# Side-chain swaps in a minibinder against a Pseudomonas viridiflava DUF4225 protein

The starting design was a 93-residue, three-helix minibinder that lay against a largely helical surface of a DUF4225 domain-containing protein from Pseudomonas viridiflava. All structures and binding changes described here were computed, and none was measured.

Target sequence: MIETAQRSFVDQSLEIGKKSVGILAGTLQVTSGVAVCYGSAGTLCLVFGVPLMAHGANNIYENGRNLIEDRSDTQGPTRKAYHALSKLAGGTEFHGNMAYGTVDLGLSLYGMGRLV

Starting binder sequence: SAAGEFIILSAYNVIKLEMMLDMLKEYVKNGSDPESLEAMIGPFEKIYDAVDKLSSLMIKKTKSKKDKKEIKKLQKEQLKLAKEIISIMKNNL

This is the structural model for those sequences.
């Protein structure tokens, strides 16, 4: 059902902008992860490279689908893995989302450090 | 360009931090175990402050040796804070 919500032009533009930034950031995470795996010994690839690619691909998927479908609740496979791990540890999807976001932030910060 | 990529990732980090802080504050406000989750708010706010400082340093056209050391220090601090948040979640599950 198409919502007839009355949003300001500014609010809608900000949401599109946020989703677009998410797609771009996810792309950079994937390319950084690829670079780590080709430029470094396998240890850095496993610790930073693979997680960068998994999070980047997931961010592209979630933000891309949210942008195309005008929604904000798409959950990709990487996030669902965090939910499963959270539940195994006795937590909830909320704890899984916080863990995903925190690790994602750490990976993004690692990728930014490679640019310096 | 490296400057463009940094700006994109910085914007992304700010957006993510604000969303996570809002979610966490609402969950603590309405949640059944607010003390353990409230402990995460401080570290998230410190990461936000560090990102702000990093953005200011990274935008500079010319970076001194001191600037580069500060950038690395702030990046290490943020990773340390992220680990602290994960530890808080693990210890309170």
């Amino acid at each position: 059902m198409i919502e007839t919500a009355q949003r300001s032009f500014v609010d809608q533009s900000l949401e599109i902008g946020k989703k677009s930034v998410g797609i771009l950031a996810g792309t950079l995470q994937v390319t950084s992860g690829v670079a780590v795996c080709y430029g470094s010994a396998g240890t850095l690839c496993l610790v930073f490279g693979v997680p960068l690619m998994a999070h980047g691909a997931n961010n592209i998927y979630e933000n891309g689908r949210n942008l195309i479908e005008d929604r904000s609740d798409t959950q990709g496979p990487t996030r669902k893995a965090y939910h499963a791990l959270s539940k195994l540890a006795g937590g909830t999807e909320f704890h899984g989302n916080m863990a995903y976001g925190t690790v994602d932030l750490g990976l993004s910060l690692y990728g930014m450090g490679r640019l310096v | 360009s490296a400057a463009g990529e940094f700006i994109i990732l910085s914007a992304y980090n700010v957006i993510k931090l604000e969303m996570m802080l809002d979610m966490l504050k609402e969950y603590v406000k309405n949640g059944s175990d607010p003390e353990s989750l409230e402990a995460m708010i401080g570290p998230f706010e410190k990461i936000y402050d560090a990102v702000d400082k990093l953005s200011s340093l990274m935008i500079k056209k010319t970076k001194s040796k001191k600037d580069k050391k500060e950038i690395k220090k702030l990046q290490k601090e943020q990773l340390k804070l992220a680990k602290e948040i994960i530890s808080i979640m693990k210890n309170n599950l």

Helix 1 supplied most of the interface. Binder E5, F6, I8 and L9 covered a nonpolar patch formed by target L24, A25, L28, M112 and L115. Near the middle, binder Y12 hydrogen-bonded to target N59 and D104, binder N13 to target S108, and binder K16 formed a salt bridge with target D104. Farther along, binder M20, L24 and Y27 lay over target G101, M98 and F94. Helices 2 and 3 added scattered contacts.

Each variant was built on and compared with the best design so far, called the template.

## G4->Q

The G4->Q swap in helix 1 left predicted binding about the same. Glutamine generally suits a helix better than glycine, but neither residue made lasting contact with the target. The starting design remained the template.

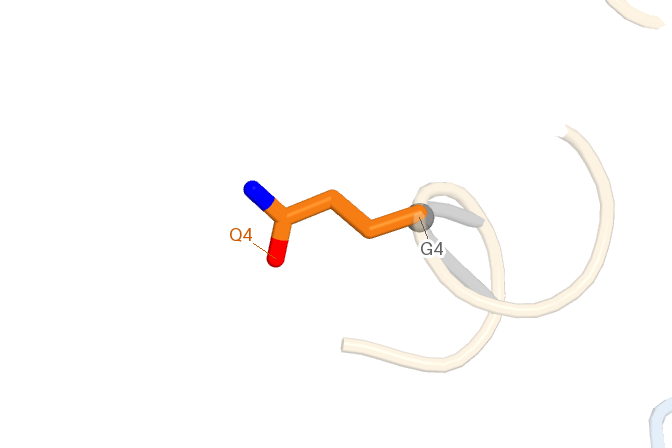
Binder G4->Q, with the old residue in gray and the new in orange; target residues, blue in the close-ups, are too distant to be drawn here. Here and below, any dashes link polar atoms that lie close in one sampled model; the text follows the consensus of the predictions, so the two can differ.

## S64->N

With S64->N, the variant ranked level with the template and was not kept. One small polar residue replaced another in a loop, and neither engaged the target. Binder M58 lost its contact with target V116 at no evident cost.

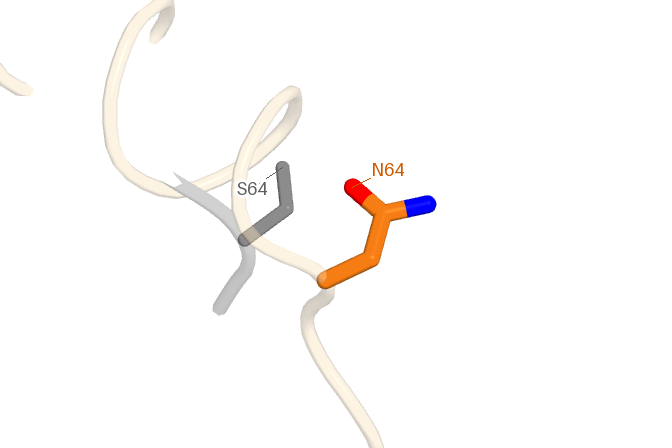
Binder S64->N, with no target residue near enough to draw.

## Q78->H

Swapping Q78->H in helix 3 was predicted to leave the stability of the complex essentially unchanged. Glutamine had rested against target L109, and the histidine ring reached both L109 and L105. Nearby, binder I85 lost contact with target T102, so gains and losses may have offset each other. Q78 stayed.

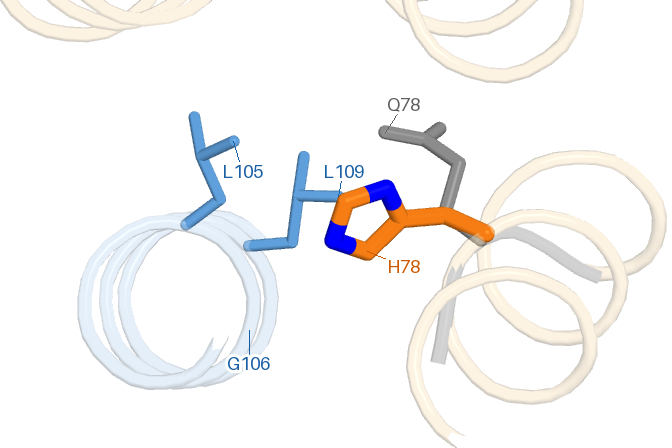
Binder Q78->H beside target L105, G106 and L109.

## Q75->R

The Q75->R variant ranked about the same as the template and was set aside. This helix 3 glutamine only grazed target M112 and G113, and arginine only grazed G113. Neither target residue offered a complementary charge.

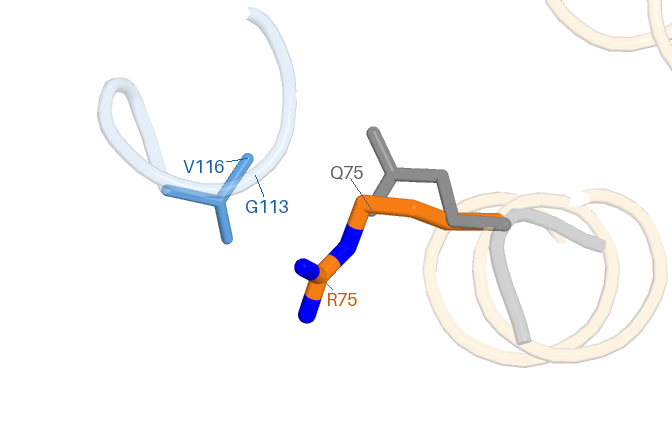
Binder Q75->R near target G113 and V116, with the old binder superimposed on the new pose.

## M58->Y

M58->Y, in helix 2, made no appreciable difference to predicted binding. Methionine had sat against target V116, whereas the stiffer tyrosine merely brushed it. That particular contact therefore seemed to contribute little, and the template was unchanged.

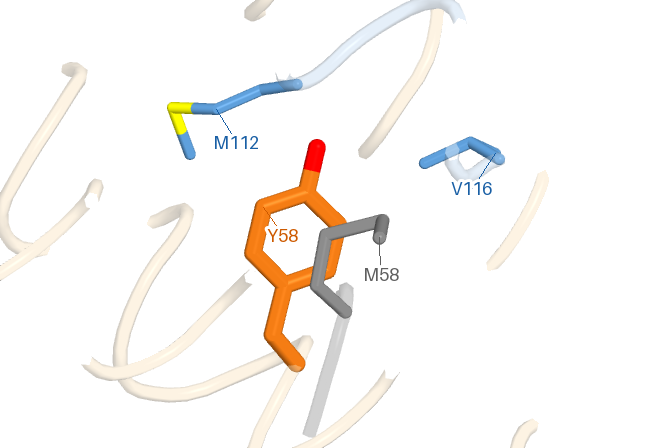
Binder M58->Y beside target M112 and V116.

## F6->Y and L9->Q

Together, F6->Y and L9->Q ranked on a par with the template. Binder Y6 lay on target M112 as phenylalanine had. Binder Q9 kept leucine's contacts with target A25, L28 and M112, and its amide added hydrogen bonds to target S108 and the backbone of A25. Meanwhile, binder Y12 traded its hydrogen bond to target D104 for one to N63.

A polar group must shed water to enter an interface, which may have cancelled the value of the added bonds. Neither swap was carried forward.

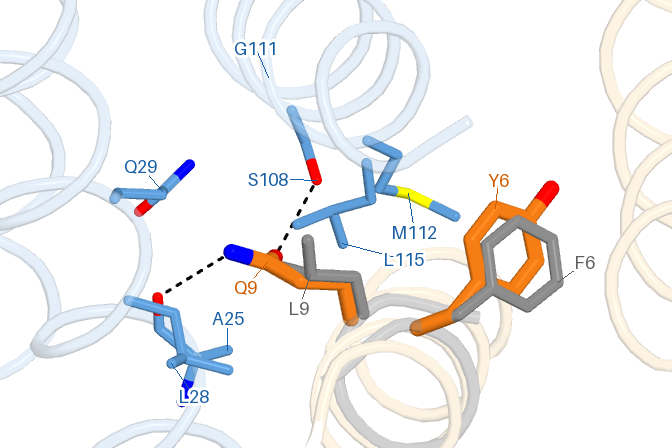
Binder F6->Y and L9->Q among target residues including A25, L28, S108 and M112.

## E35->K and K46->L

The pair E35->K and K46->L was predicted to strengthen binding. Neither helix 2 position held a lasting contact with the target before or after, so the contacts did not explain the gain. A change in the binder's charge distribution or helix stability was possible, but the two swaps were not tested separately. Both entered the template.

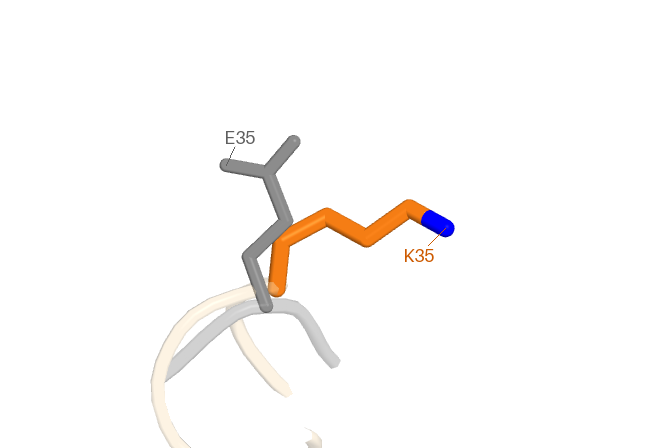
Binder E35->K, with no target residue within drawing range.

## M20->A

The M20->A variant ranked far worse. Methionine had extended from helix 1 to target M98, G101 and T102, and with alanine the binder could no longer be placed reliably on the target. Because glycine has no side chain, target G101 probably left a hollow that methionine could fill and a lone methyl group could not. M20 was retained.

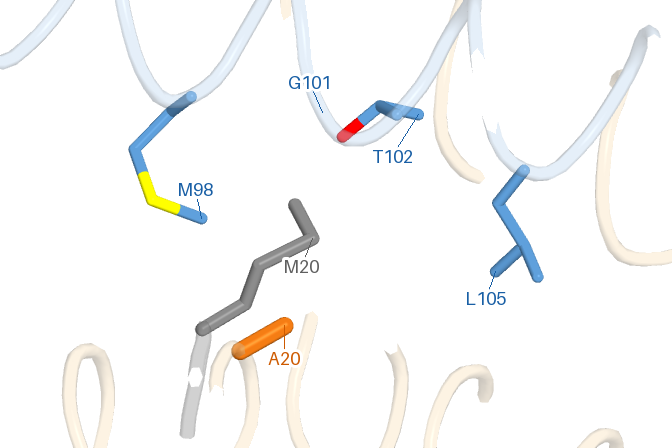
Binder M20->A facing target M98, G101, T102 and L105.

## L24->W

Binder L24->W was predicted to stabilize the complex greatly. In the template, this helix 1 leucine had touched target M98, whereas tryptophan lay against target F94. Its broad indole ring probably offered that aromatic side chain more surface than leucine could.

Contacts also shifted along the helix. Binder F6 reached target L115 and binder S10 reached target M112, while binder L17 left target L105. Binder Y12 lost its hold on target D104 and settled against N59. This variant became the template.

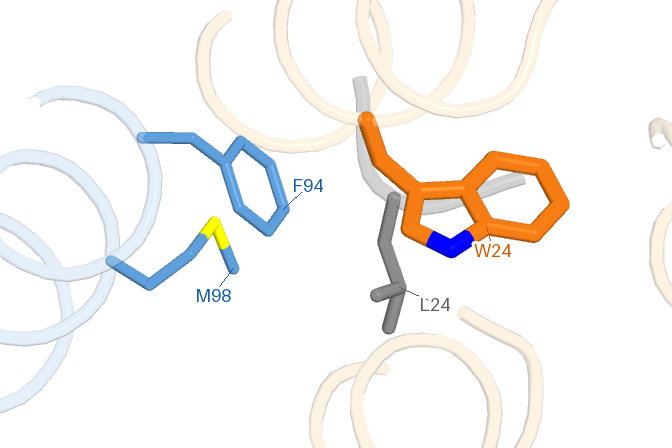
Binder L24->W beside target F94 and M98.

## I8->A and M20->Q

Combining I8->A with M20->Q sharply weakened predicted binding. Binder I8 had covered target L24, A25 and L28, and binder M20 had covered target M98 and G101. The variant's position on the target was too uncertain to assign new contacts. Shrinking one nonpolar side chain and making another polar plausibly loosened helix 1 at two points, although the share of each was unknown. Both were dropped.

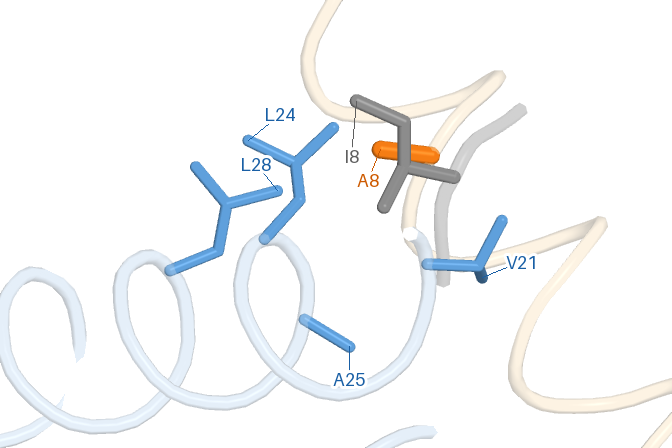
Binder I8->A facing target V21, L24, A25 and L28.

## Y12->H

Y12->H was predicted to destabilize the complex severely and was not kept. Tyrosine had spanned target V21, G22, A25 and N59, with a hydrogen bond to N59. Histidine retained only A25 from that set and bonded to target D104 instead. The smaller ring apparently lacked the reach to cover the same surface, and its new hydrogen bond did not compensate.

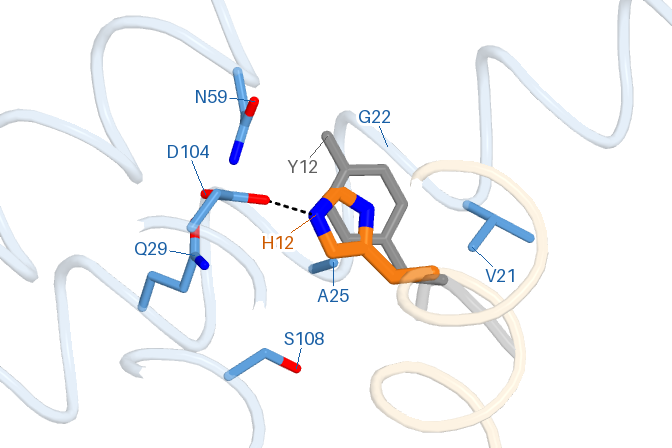
Binder Y12->H among target residues including V21, G22, A25, N59 and D104.

## G4->Q with W24 present

On the template now carrying K35, L46 and W24, G4->Q ranked far worse. Position 4 again made no lasting target contact with either residue. Elsewhere, binder S10 parted from target M112 and binder A82 from target L105, but these changes did not clearly account for so large a drop. A swap that was neutral in one background had proved costly in another, and G4 stayed.

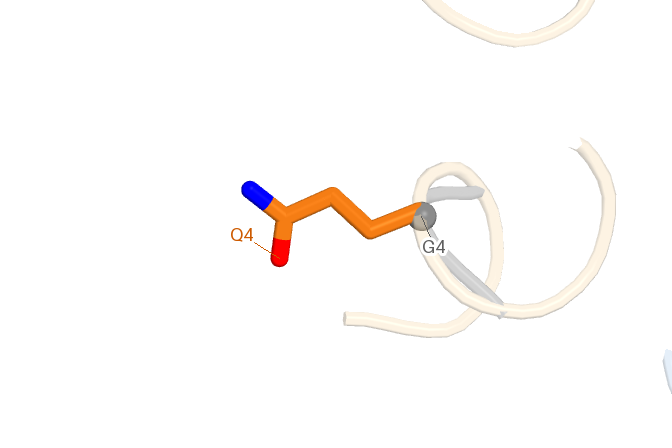
Binder G4->Q, with no target residue close enough to appear.

## L17->V

The L17->V swap was predicted to weaken binding and was discarded. Leucine had no persistent target contact in this template, and valine only skimmed target L105, so the direct contacts explained little. Valine is shorter and, being beta-branched, less suited to a helix, which may have disturbed helix 1 or its packing within the binder.

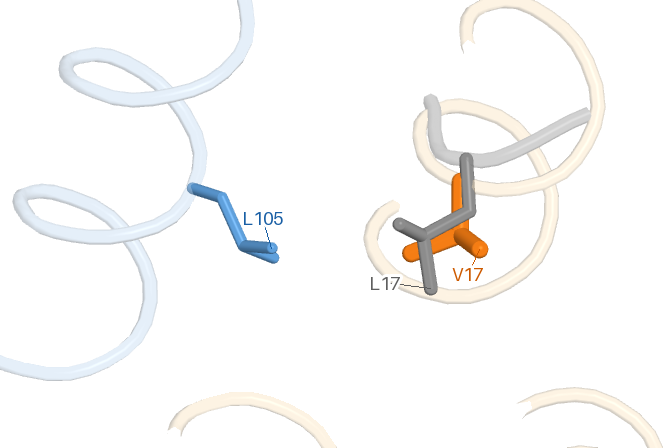
Binder L17->V near target L105.

## E5->S

With E5->S, predicted binding weakened greatly. Serine still touched target L28 and L115, but it probably covered these leucines less fully than the methylene groups of glutamate had. Binder Y12 also shifted, giving up packing against target V21 and N59 while regaining its hydrogen bond to D104. The contacts did not establish a cause, and E5 was retained.

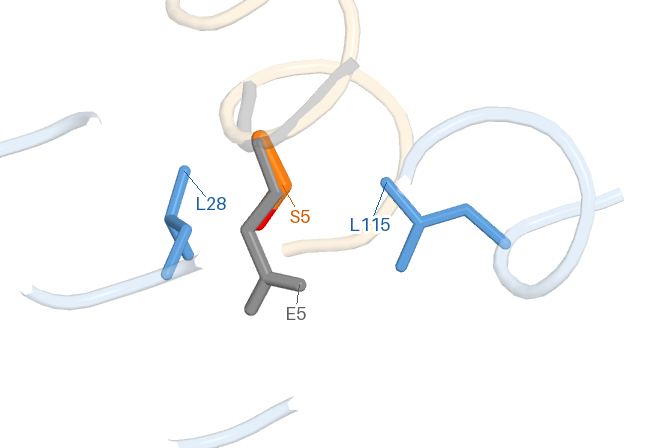
Binder E5->S beside target L28 and L115.

## L57->E

The L57->E variant ranked better and became the template. Leucine at this helix 2 position had not engaged the target, whereas glutamate rested against target V116. No salt bridge appeared there, so any direct benefit probably came from added packing at the rim of the site, where the carboxylate could remain in water.

Binder Y12 shifted toward target D104, binder S10 left target M112, and binder K16 approached the similarly charged target R79. The same changes had accompanied E5->S, so they were poor guides to the outcome.

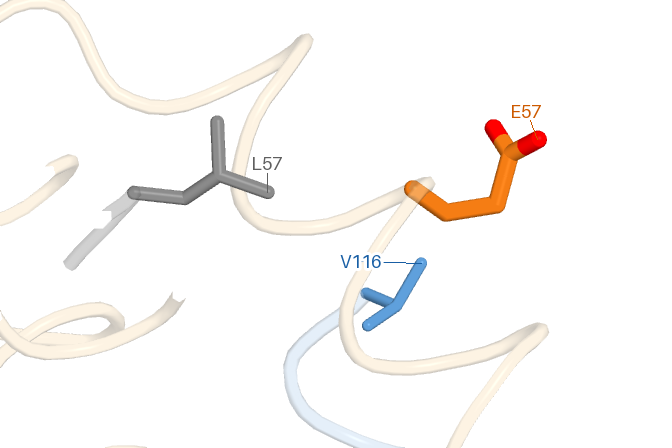
Binder L57->E beside target V116, with the old binder superimposed on the new pose.

## M20->E and I47->Y

Made together, M20->E and I47->Y were predicted to destabilize the complex. Binder E20 still reached target M98 and G101, but it brought a charge to a nonpolar surface. Binder I47 had lain against target L105 and L109, while tyrosine left both and only grazed target M112. Helix 2 also lost contacts with target H95 and T102, although helix 3 gained others.

Either the partly buried charge or the bulky ring could have been responsible. Neither swap was adopted.

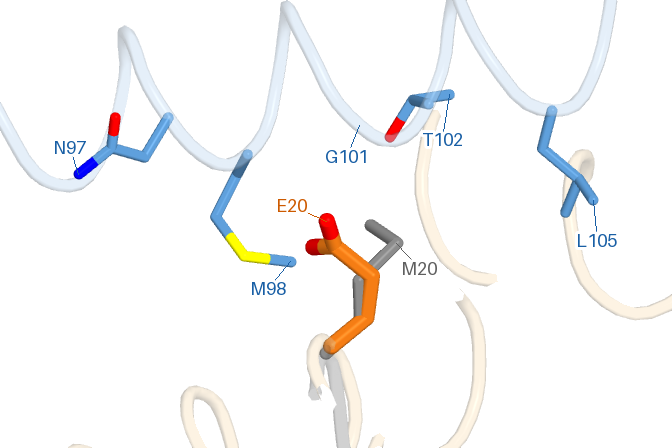
Binder M20->E facing target N97, M98, G101, T102 and L105.

## M20->L

M20->L left the ranking about where it was. Leucine stayed over target G101 but no longer reached M98, and binder S36 lost its hydrogen bond to target H95. Taken with the alanine variant, this suggested that position 20 needed a sizeable nonpolar side chain, though not necessarily methionine. The template kept M20.

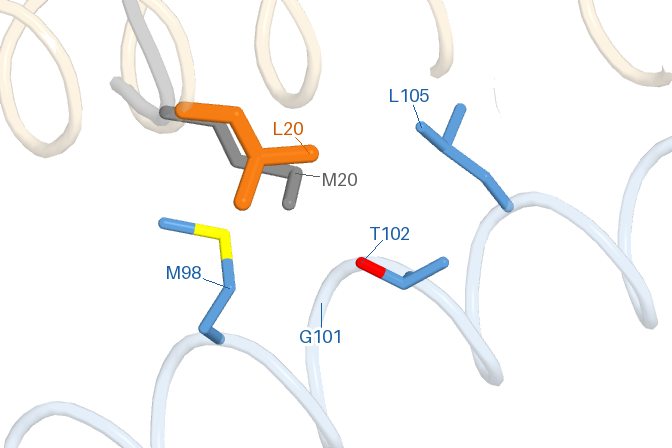
Binder M20->L facing target M98, G101, T102 and L105.

## I8->W

The I8->W swap ranked far worse and was rejected. Isoleucine had fitted against target L24, A25 and L28. Tryptophan kept target L24 and reached V21, but lost A25 and L28. Its ring was probably too large to sit where the compact, branched side chain had.

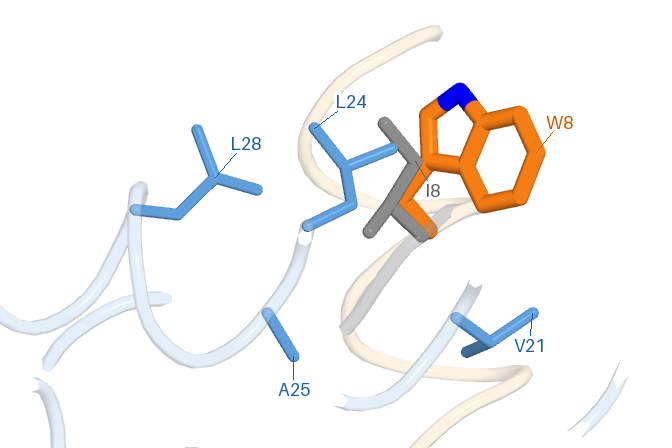
Binder I8->W beside target V21, L24, A25 and L28.

## The design carrying E35->K, K46->L, L24->W and L57->E

The best design overall combined E35->K, K46->L, L24->W and L57->E. It ranked far better than the starting design, and its interface was predicted with confidence.

Final binder sequence: SAAGEFIILSAYNVIKLEMMLDMWKEYVKNGSDPKSLEAMIGPFELIYDAVDKLSSEMIKKTKSKKDKKEIKKLQKEQLKLAKEIISIMKNNL

In this complex, binder W24 touched both target F94 and M98, with binder M23 and Y27 also gathered around F94. Binder E18 formed a salt bridge with target K18. At the other end of the site, binder E57 and M58 met target V116, and binder K61 hydrogen-bonded to the backbone of target L115.

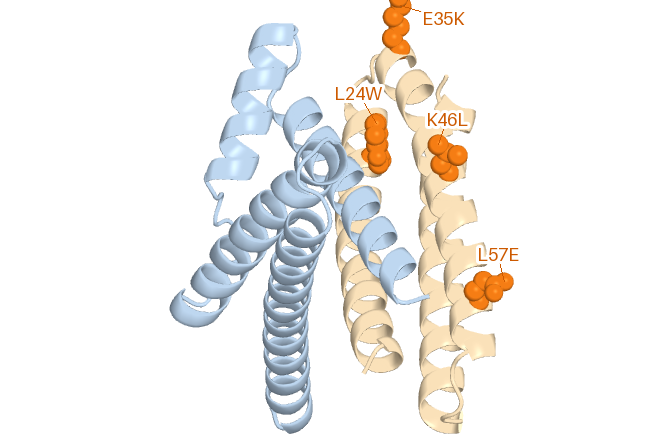
The whole final complex, with the target in pale blue, the binder in pale orange and the side chains changed from the start as orange spheres.

## What the predictions favored against this target

The predictions favored an interface carried by helix 1, with side chains sized to each part of a mostly nonpolar surface. On the binder, that meant a large aromatic at position 24 beside target F94, methionine or leucine at position 20 over target G101, and a compact hydrophobic residue at position 8 against target L24, A25 and L28. Tyrosine was preferred to histidine at position 12, where it reached target N59, and glutamate to serine at position 5, beside target L28 and L115. Binder N13 and K16 supplied polar partners for target S108 and D104, although neither was varied.

Helix 2 offered lesser predicted gains, through glutamate at position 57 beside target V116 and through K35 and L46 as a pair. The swaps tried at binder positions 58, 64, 75 and 78 made little difference, and extra hydrogen bonds did not guarantee a better rank.

The predictions argued against shortening binder E5, Y12 or L17, cutting M20 back to alanine, enlarging I8 to tryptophan, or placing glutamine at position 4 in the improved background. Polar or charged residues at position 20 also looked best avoided, though they were tested only alongside other swaps.